# Substitutions in a minibinder against a Streptomyces RapZ C-terminal domain-containing protein

The target was a RapZ C-terminal domain-containing protein from Streptomyces.

Target sequence: MTTIRVLSFAYGRAPAPTADLTIDLRALLRNPAADPELRQLTGLDQPVYDHVMNTPGAEWLAVHAVATARGLARETGADVTIAWGCTSGQHRSVSLARASYDLLHAADDRATITHLDVHEPPAPRTDPSPEDGGDLLLVDLDGGRGGPLPDNPR

Starting binder sequence: KMSKEELLRRLRRLKAELYDQETAYFNAKLKELKEAGASPEEYEERRAFIAKLEAIFQQMWDNIIEKVKREYN

Predicted structure:
């Protein structure tokens, strides 16, 4: 009955999309683009997906975000949107969005997935290093991309 | 339609249930790490990373609760 929408997006290209849960991956997970071979790929490619999802904590983030969204949808009776953000919107965020969608699909939940920035040119800016410590606390304020986004099934 | 107060009570219960699951998961992971012979430094690094994840989760829930307080009607 309710739908859980899963988005991936880039910080810095446009305001973050409107979502109920927004997770900023920039300070939590290493940027795969540091590896030149991965930089040319996206989280739609297995080598990037494996790289991201083998990072300690990545699986837990996906499991927990999905459990939260399912609980919210159940308790509110409303659709819930999960937005995964990273610098380019092409590696970490796409991979976590895919993992989230796969968990929802395996649970037989009604879900959609949309990668807002997966095919945009990469941003040239440097990502914060994990060695530099955590970035912001990963609360993102509501973004300006308004409106429901079209389904983009895998 | 339930009241705002009833919704908030249900959401706080959901948060508590997910926190209990998170705690059990991470305690098991720390136990596995210690049993695998991790150095005290490795153990502390993992504990610090878990604490960071827990803080993010708490902030996410604060935002959920605040959004409901502000926007539910």
């Amino acid at each position: 009955m309710t739908t859980i929408r899963v988005l991936s997006f880039a910080y810095g290209r446009a305001p973050a999309p409107t979502a109920d849960l927004t997770i900023d991956l920039r300070a939590l997970l290493r940027n795969p683009a540091a590896d030149p071979e991965l930089r040319q790929l996206t989280g739609l490619d297995q080598p990037v997906y494996d790289h991201v999802m083998n990072t300690p904590g990545a699986e837990w983030l996906a499991v927990h975000a999905v459990a939260t969204a399912r609980g919210l949808a159940r308790e509110t009776g409303a659709d819930v949107t999960i937005a995964w953000g990273c610098t380019s919107g092409q590696h970490r965020s796409v991979s976590l969005a895919r993992a989230s969608y796969d968990l929802l699909h395996a649970a037989d939940d009604r879900a959609t997935i949309t990668h807002l920035d997966v095919h945009e040119p990469p941003a040239p800016r440097t990502d914060p290093s994990p060695e530099d410590g955590g970035d912001l606390l990963l609360v993102d304020l509501d973004g300006g991309r308004g409106g429901p986004l079209p389904d983009n099934p895998r | 339609k339930m009241s705002k107060e009833e919704l908030l009570r249900r959401l706080r219960r959901l948060k508590a249930e997910l926190y209990d699951q998170e705690t059990a998961y991470f305690n098991a992971k720390l136990k596995e790490l210690k049993e695998a012979g991790a150095s005290p430094e490795e153990y502390e690094e993992r504990r610090a990373f878990i604490a960071k994840l827990e803080a993010i989760f708490q902030q996410m829930w604060d935002n959920i609760i605040e959004k409901v307080k502000r926007e539910y009607n």

Nothing was measured in the laboratory; all structures and outcomes were computed predictions.

## Trial 1: I50Y

After I50Y, the binder was predicted to hold the target more tightly than the starting design did. Neither side chain at this helix 2 position made steady contact with the target. The pose shifted, separating binder F49 from target G57 and binder L53 from target W60, so the contacts did not explain the gain. The variant became the working design.

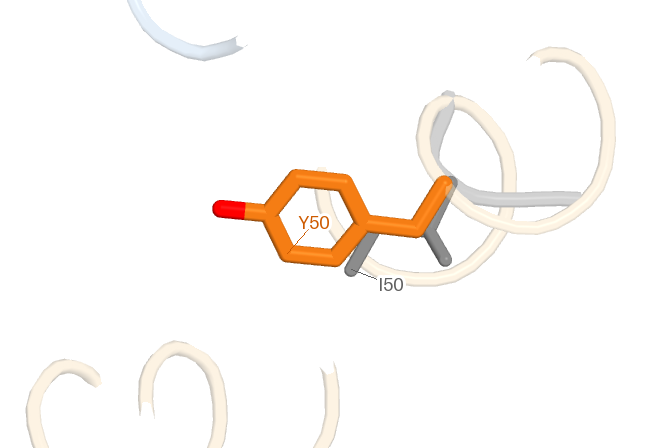
I50Y, with the old binder laid onto the new pose, the old side chain gray and the new one orange; target residues, otherwise blue, are too distant to be drawn. These views use one predicted model apiece and draw its polar contacts as dashes; the description keeps to bonds found in a majority of the models.

## Trial 2: L7H

After L7H, the predicted affinity was far lower. L7, in helix 1, had rested against target E75 and T76, whereas the variant could not be placed reliably on the target. The more polar histidine may have been a poor substitute for leucine's nonpolar packing. L7 was retained.

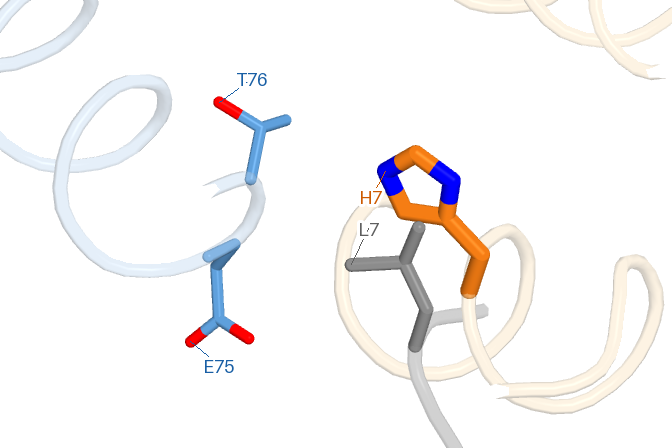
L7H with target E75 and T76.

## Trial 3: L11M+F57Y

The modelled interaction between the target and the L11M+F57Y variant suffered. In helix 1, L11 had packed against target L72 and E75, while methionine only grazed L72. In helix 2, Y57 kept phenylalanine's contact with target H64 and added packing and a backbone hydrogen bond to target L61, in a shifted pose. The loss could not be assigned to either substitution, and both were dropped.

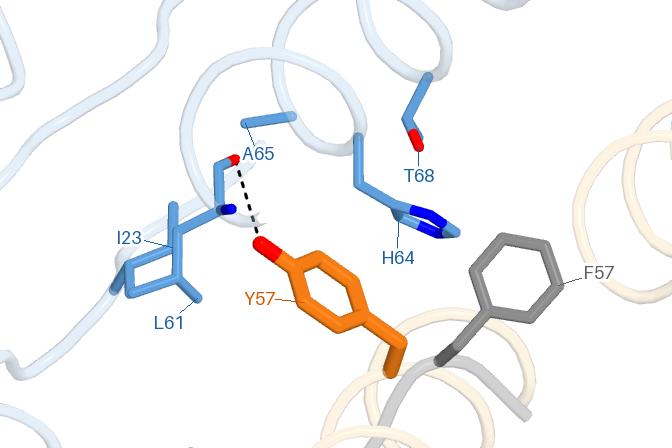
F57Y with target I23, L61, H64, A65 and T68.

## Trial 4: F57K

Predicted affinity after F57K stood below that of the working design. Lysine still lay against target H64, but the pose moved. A flexible, charged chain probably suited this site less well than a nonpolar ring. F57 was kept.

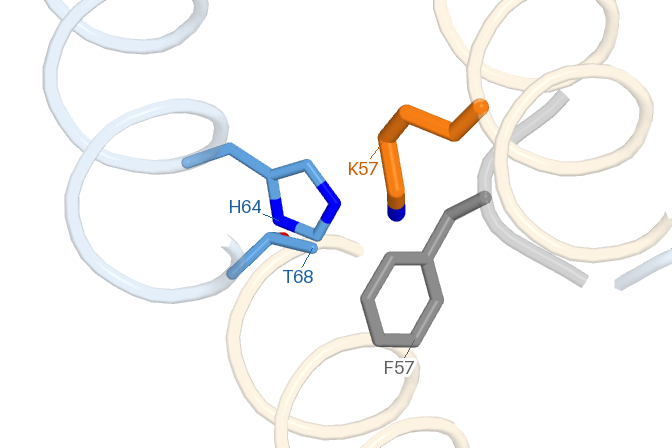
F57K with target H64 and T68.

## Trial 5: W61M

With W61M, the binder was predicted to grip the target far more tightly than the working design did. This helix 2 position exchanged its contact with target T68 for one with L72. As the pose shifted, binder L14 also reached target L72, and binder E22 gained packing and a hydrogen bond with target H64, while binder L7 and L11 lost their packing against target E75. The smaller, flexible methionine may have let both helices settle more favorably against the target. W61M was carried forward.

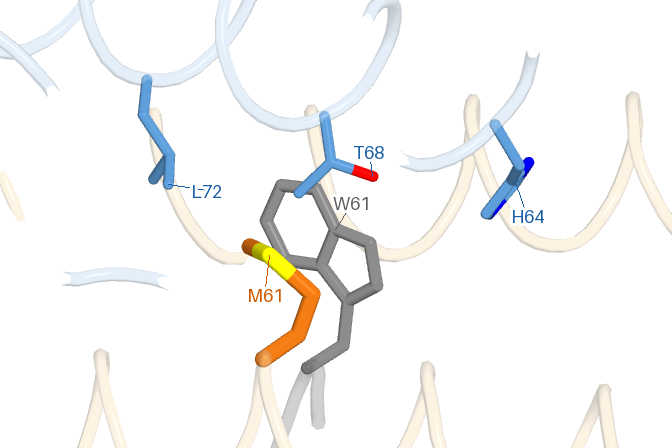
W61M with target H64, T68 and L72.

## Trial 6: I56K

After I56K, the computed affinity was lower. Both side chains reached from helix 2 to L28 in a target loop. The contact thus persisted, but that leucine was probably better matched by a hydrophobic partner than by a charged one. The substitution was discarded.

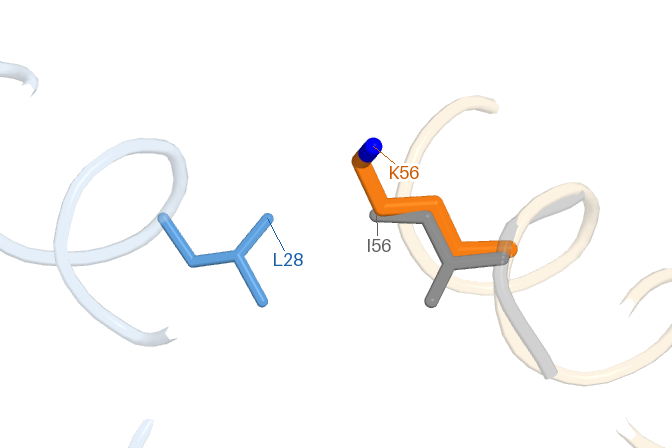
I56K with target L28.

## Trial 7: L18F+F26L

The predicted interaction with the L18F+F26L variant suffered greatly. Both positions lay in helix 1. F18 kept leucine's contacts with target A67 and T68 but lost H64, while L26 still met target W60. The pose shifted, breaking the hydrogen bond from binder E22 to target H64 and the contact of binder M61 with target L72. Crowding by the larger ring at position 18 was plausible, although neither substitution was tested alone. Neither was kept.

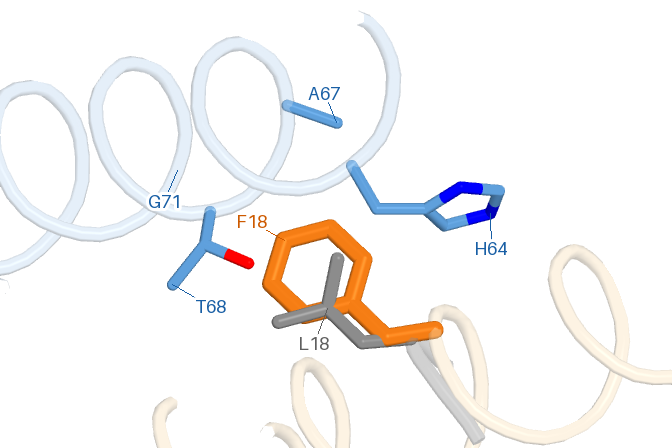
L18F with target H64, A67, T68 and G71.

## Trial 8: E22V+F57M

Computed affinity after E22V+F57M stood far below that of the working design. In helix 1, V22 still touched target W60 but lacked glutamate's packing and hydrogen bond with H64. M57 preserved phenylalanine's contacts with target W60, H64 and A65 but not L61. Either loss could have contributed, and the pair was rejected.

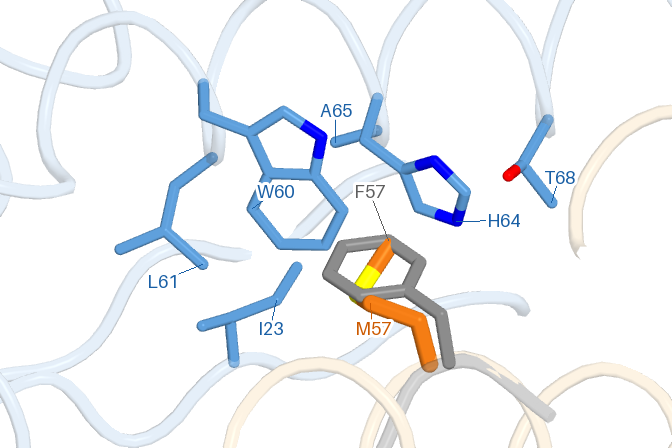
F57M with target I23, W60, L61, H64, A65 and T68.

## Trial 9: Y25I

After Y25I, the binder was expected to hold the target about as tightly as the working design did. Isoleucine, like tyrosine, leaned from helix 1 onto target W60, suggesting that this contact did not require an aromatic ring. Y25 stayed.

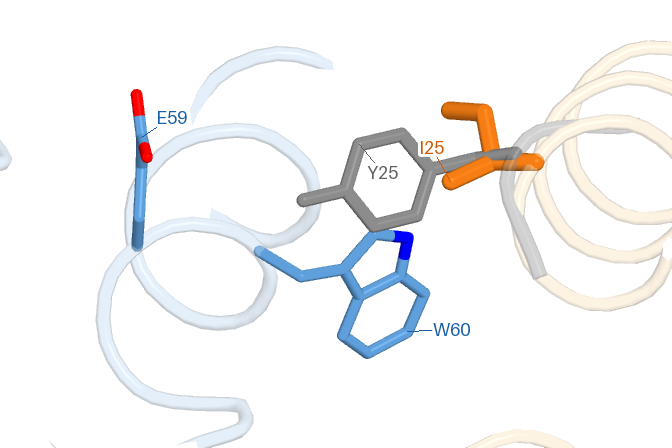
Y25I with target E59 and W60.

## Trial 10: L18H

After L18H, the modelled affinity was much lower. Histidine maintained leucine's contacts with target H64, A67 and T68 and added a hydrogen bond to T68, but binder M61 lost target L72. Burying a polar ring may have cost more than the bond returned. As in trial 7, a ring at position 18 coincided with disturbed packing at M61. L18 was retained.

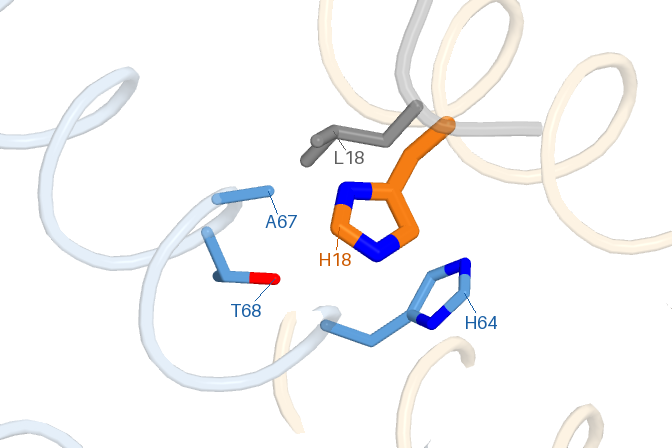
L18H with target H64, A67 and T68.

## Trial 11: L11A

The computed interaction with the L11A variant suffered severely. L11 had only brushed target L72, E75 and T76 in the working design, and alanine made no lasting contact. Binder F49 also lost target G57. These small changes did not account for so large a drop, though leucine may have supported the binder's own helix packing. L11A was dropped.

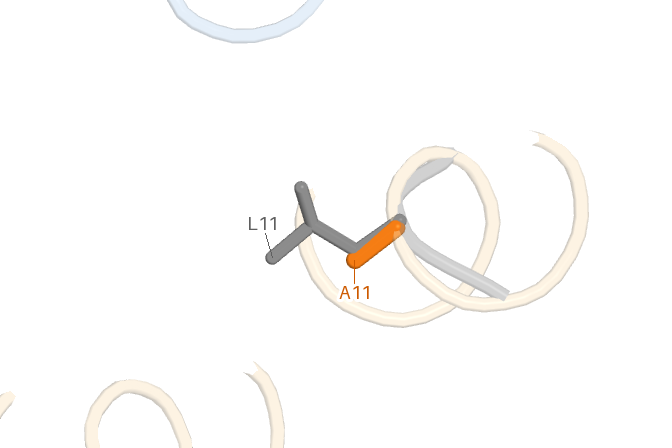
L11A, with the old binder laid onto the new pose and no target residue near enough to draw.

## Trial 12: K52Y

Predicted affinity after K52Y stood roughly level with that of the working design. K52, in helix 2, had skimmed target loop residues A27 and L28, whereas tyrosine packed against target L28 and L136. The added packing brought no evident benefit, and K52 was kept.

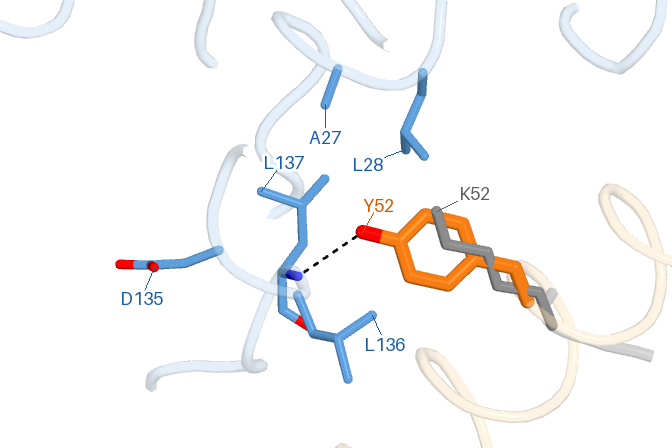
K52Y with target A27, L28, D135, L136 and L137.

## Trial 13: F26S+E54Q

After F26S+E54Q, the binder was predicted to hold the target more tightly than the working design did. S26 replaced phenylalanine's packing against target W60 with a hydrogen bond. In helix 2, Q54 lay against the same tryptophan, whereas glutamate had made no steady contact. Binder L14 gained target E75, and binder Y25 gained target E59 and V63. Target H64 lost its contact with binder L18 and its hydrogen bond with binder E22, suggesting that this bond was dispensable. A better fit around W60 may have explained the gain, but neither substitution could be credited alone. Both entered the working design.

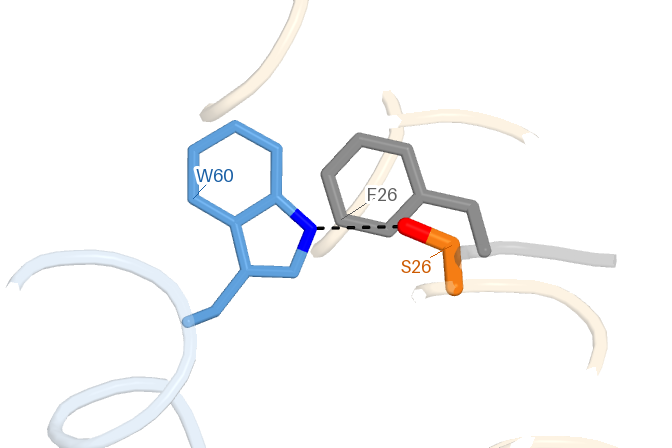
F26S with target W60.

## Trial 14: Q21V+Y50F

After Q21V+Y50F, the expected affinity was about the same. In helix 1, Q21 had lightly touched target H64 and A67, and valine grazed only H64. Y50 by now rested against target W60, as did phenylalanine, so the hydroxyl appeared unnecessary for that contact. The pair was not adopted.

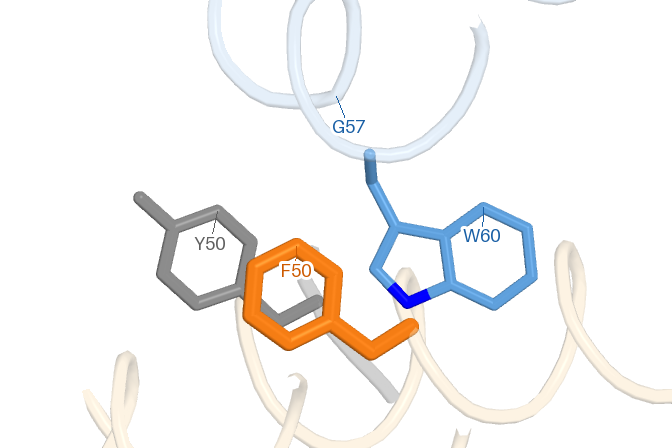
Y50F with target G57 and W60.

## Trial 15: K29R

The modelled interaction with the K29R variant was essentially unaffected. K29, in helix 1, had formed a salt bridge with target E59, while arginine found no steady partner. Binder Y25 also lost its packing against E59, and binder M61 gained target T68. The salt bridge may have contributed little, or its loss may have been offset. K29 stayed.

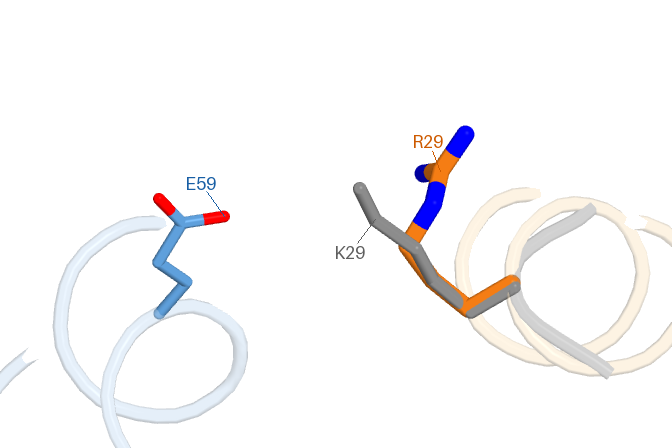
K29R with target E59.

## Trial 16: L53S+I64V

Computed affinity after L53S+I64V stood about level with that of the working design. In helix 2, S53 kept leucine's contact with target W60 but lost L28 and L61, while V64 preserved isoleucine's contact with target L72. In the shifted pose, binder F49 reached target L28, L29 and L61, possibly compensating for the missing leucine. Target E59 lost its packing with binder Y25 and its salt bridge with binder K29. The pair was not retained.

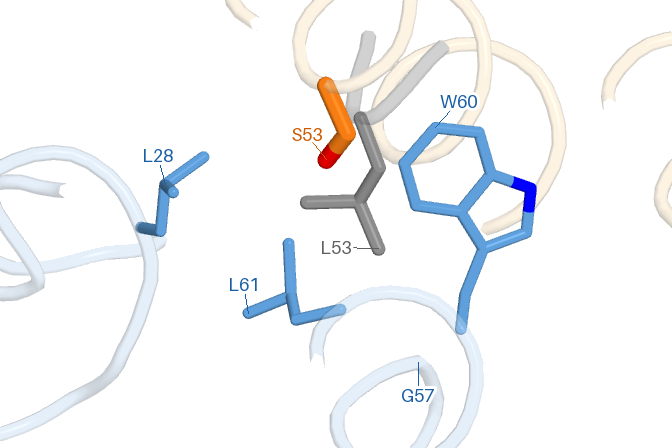
L53S with target L28, G57, W60 and L61.

## Final design: F26S+I50Y+E54Q+W61M

The best design overall came from trial 13. Its interface was modelled with confidence, and its predicted binding was far stronger than that of the starting design.

Final binder sequence: KMSKEELLRRLRRLKAELYDQETAYSNAKLKELKEAGASPEEYEERRAFYAKLQAIFQQMMDNIIEKVKREYN

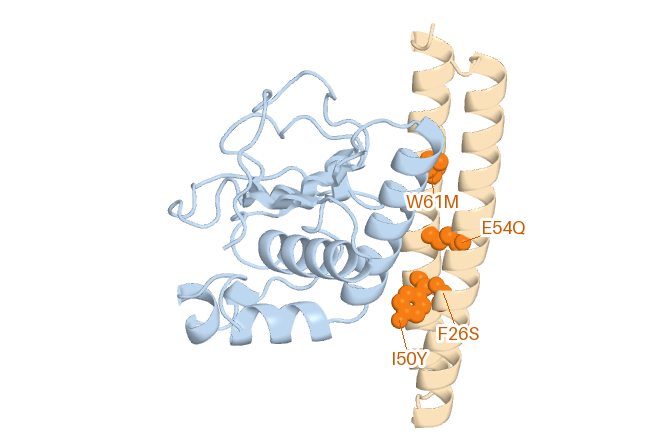
The final complex, with the target pale blue, the binder pale orange and the side chains changed by F26S+I50Y+E54Q+W61M as orange spheres.

## What the predictions favored

The predictions favored largely nonpolar packing along the target's helical surface from E59 to T76. Toward one end, binder L7 met target T76, while binder L14, M61 and I64 gathered around target L72. Methionine in place of tryptophan at binder position 61 gave the largest gain. Binder R10 and E17 formed nearby salt bridges with target E75 and R74, although neither was varied. In the middle, the preferred binder residues were leucine at 18, against target A67 and T68, and phenylalanine at 57, against target I23, W60, L61, H64 and A65.

Target W60 was surrounded by a more mixed set: binder E22, Y25, S26, Y50, L53, Q54 and F57. Here the predictions favored an aromatic ring at 50 and the neutral polar pair of S26 and Q54. The substitutions tried at binder positions 25, 29 and 52 were tolerated, as were Q21V+Y50F and L53S+I64V.

The predictions argued against histidine at binder positions 7 and 18, lysine at 56 and 57, and shortening L11 to alanine. L11M+F57Y, L18F+F26L and E22V+F57M were disfavored as pairs. Variants that gained a hydrogen bond at 18 or 57 still fared worse, which pointed to well-fitting hydrophobic side chains at both positions.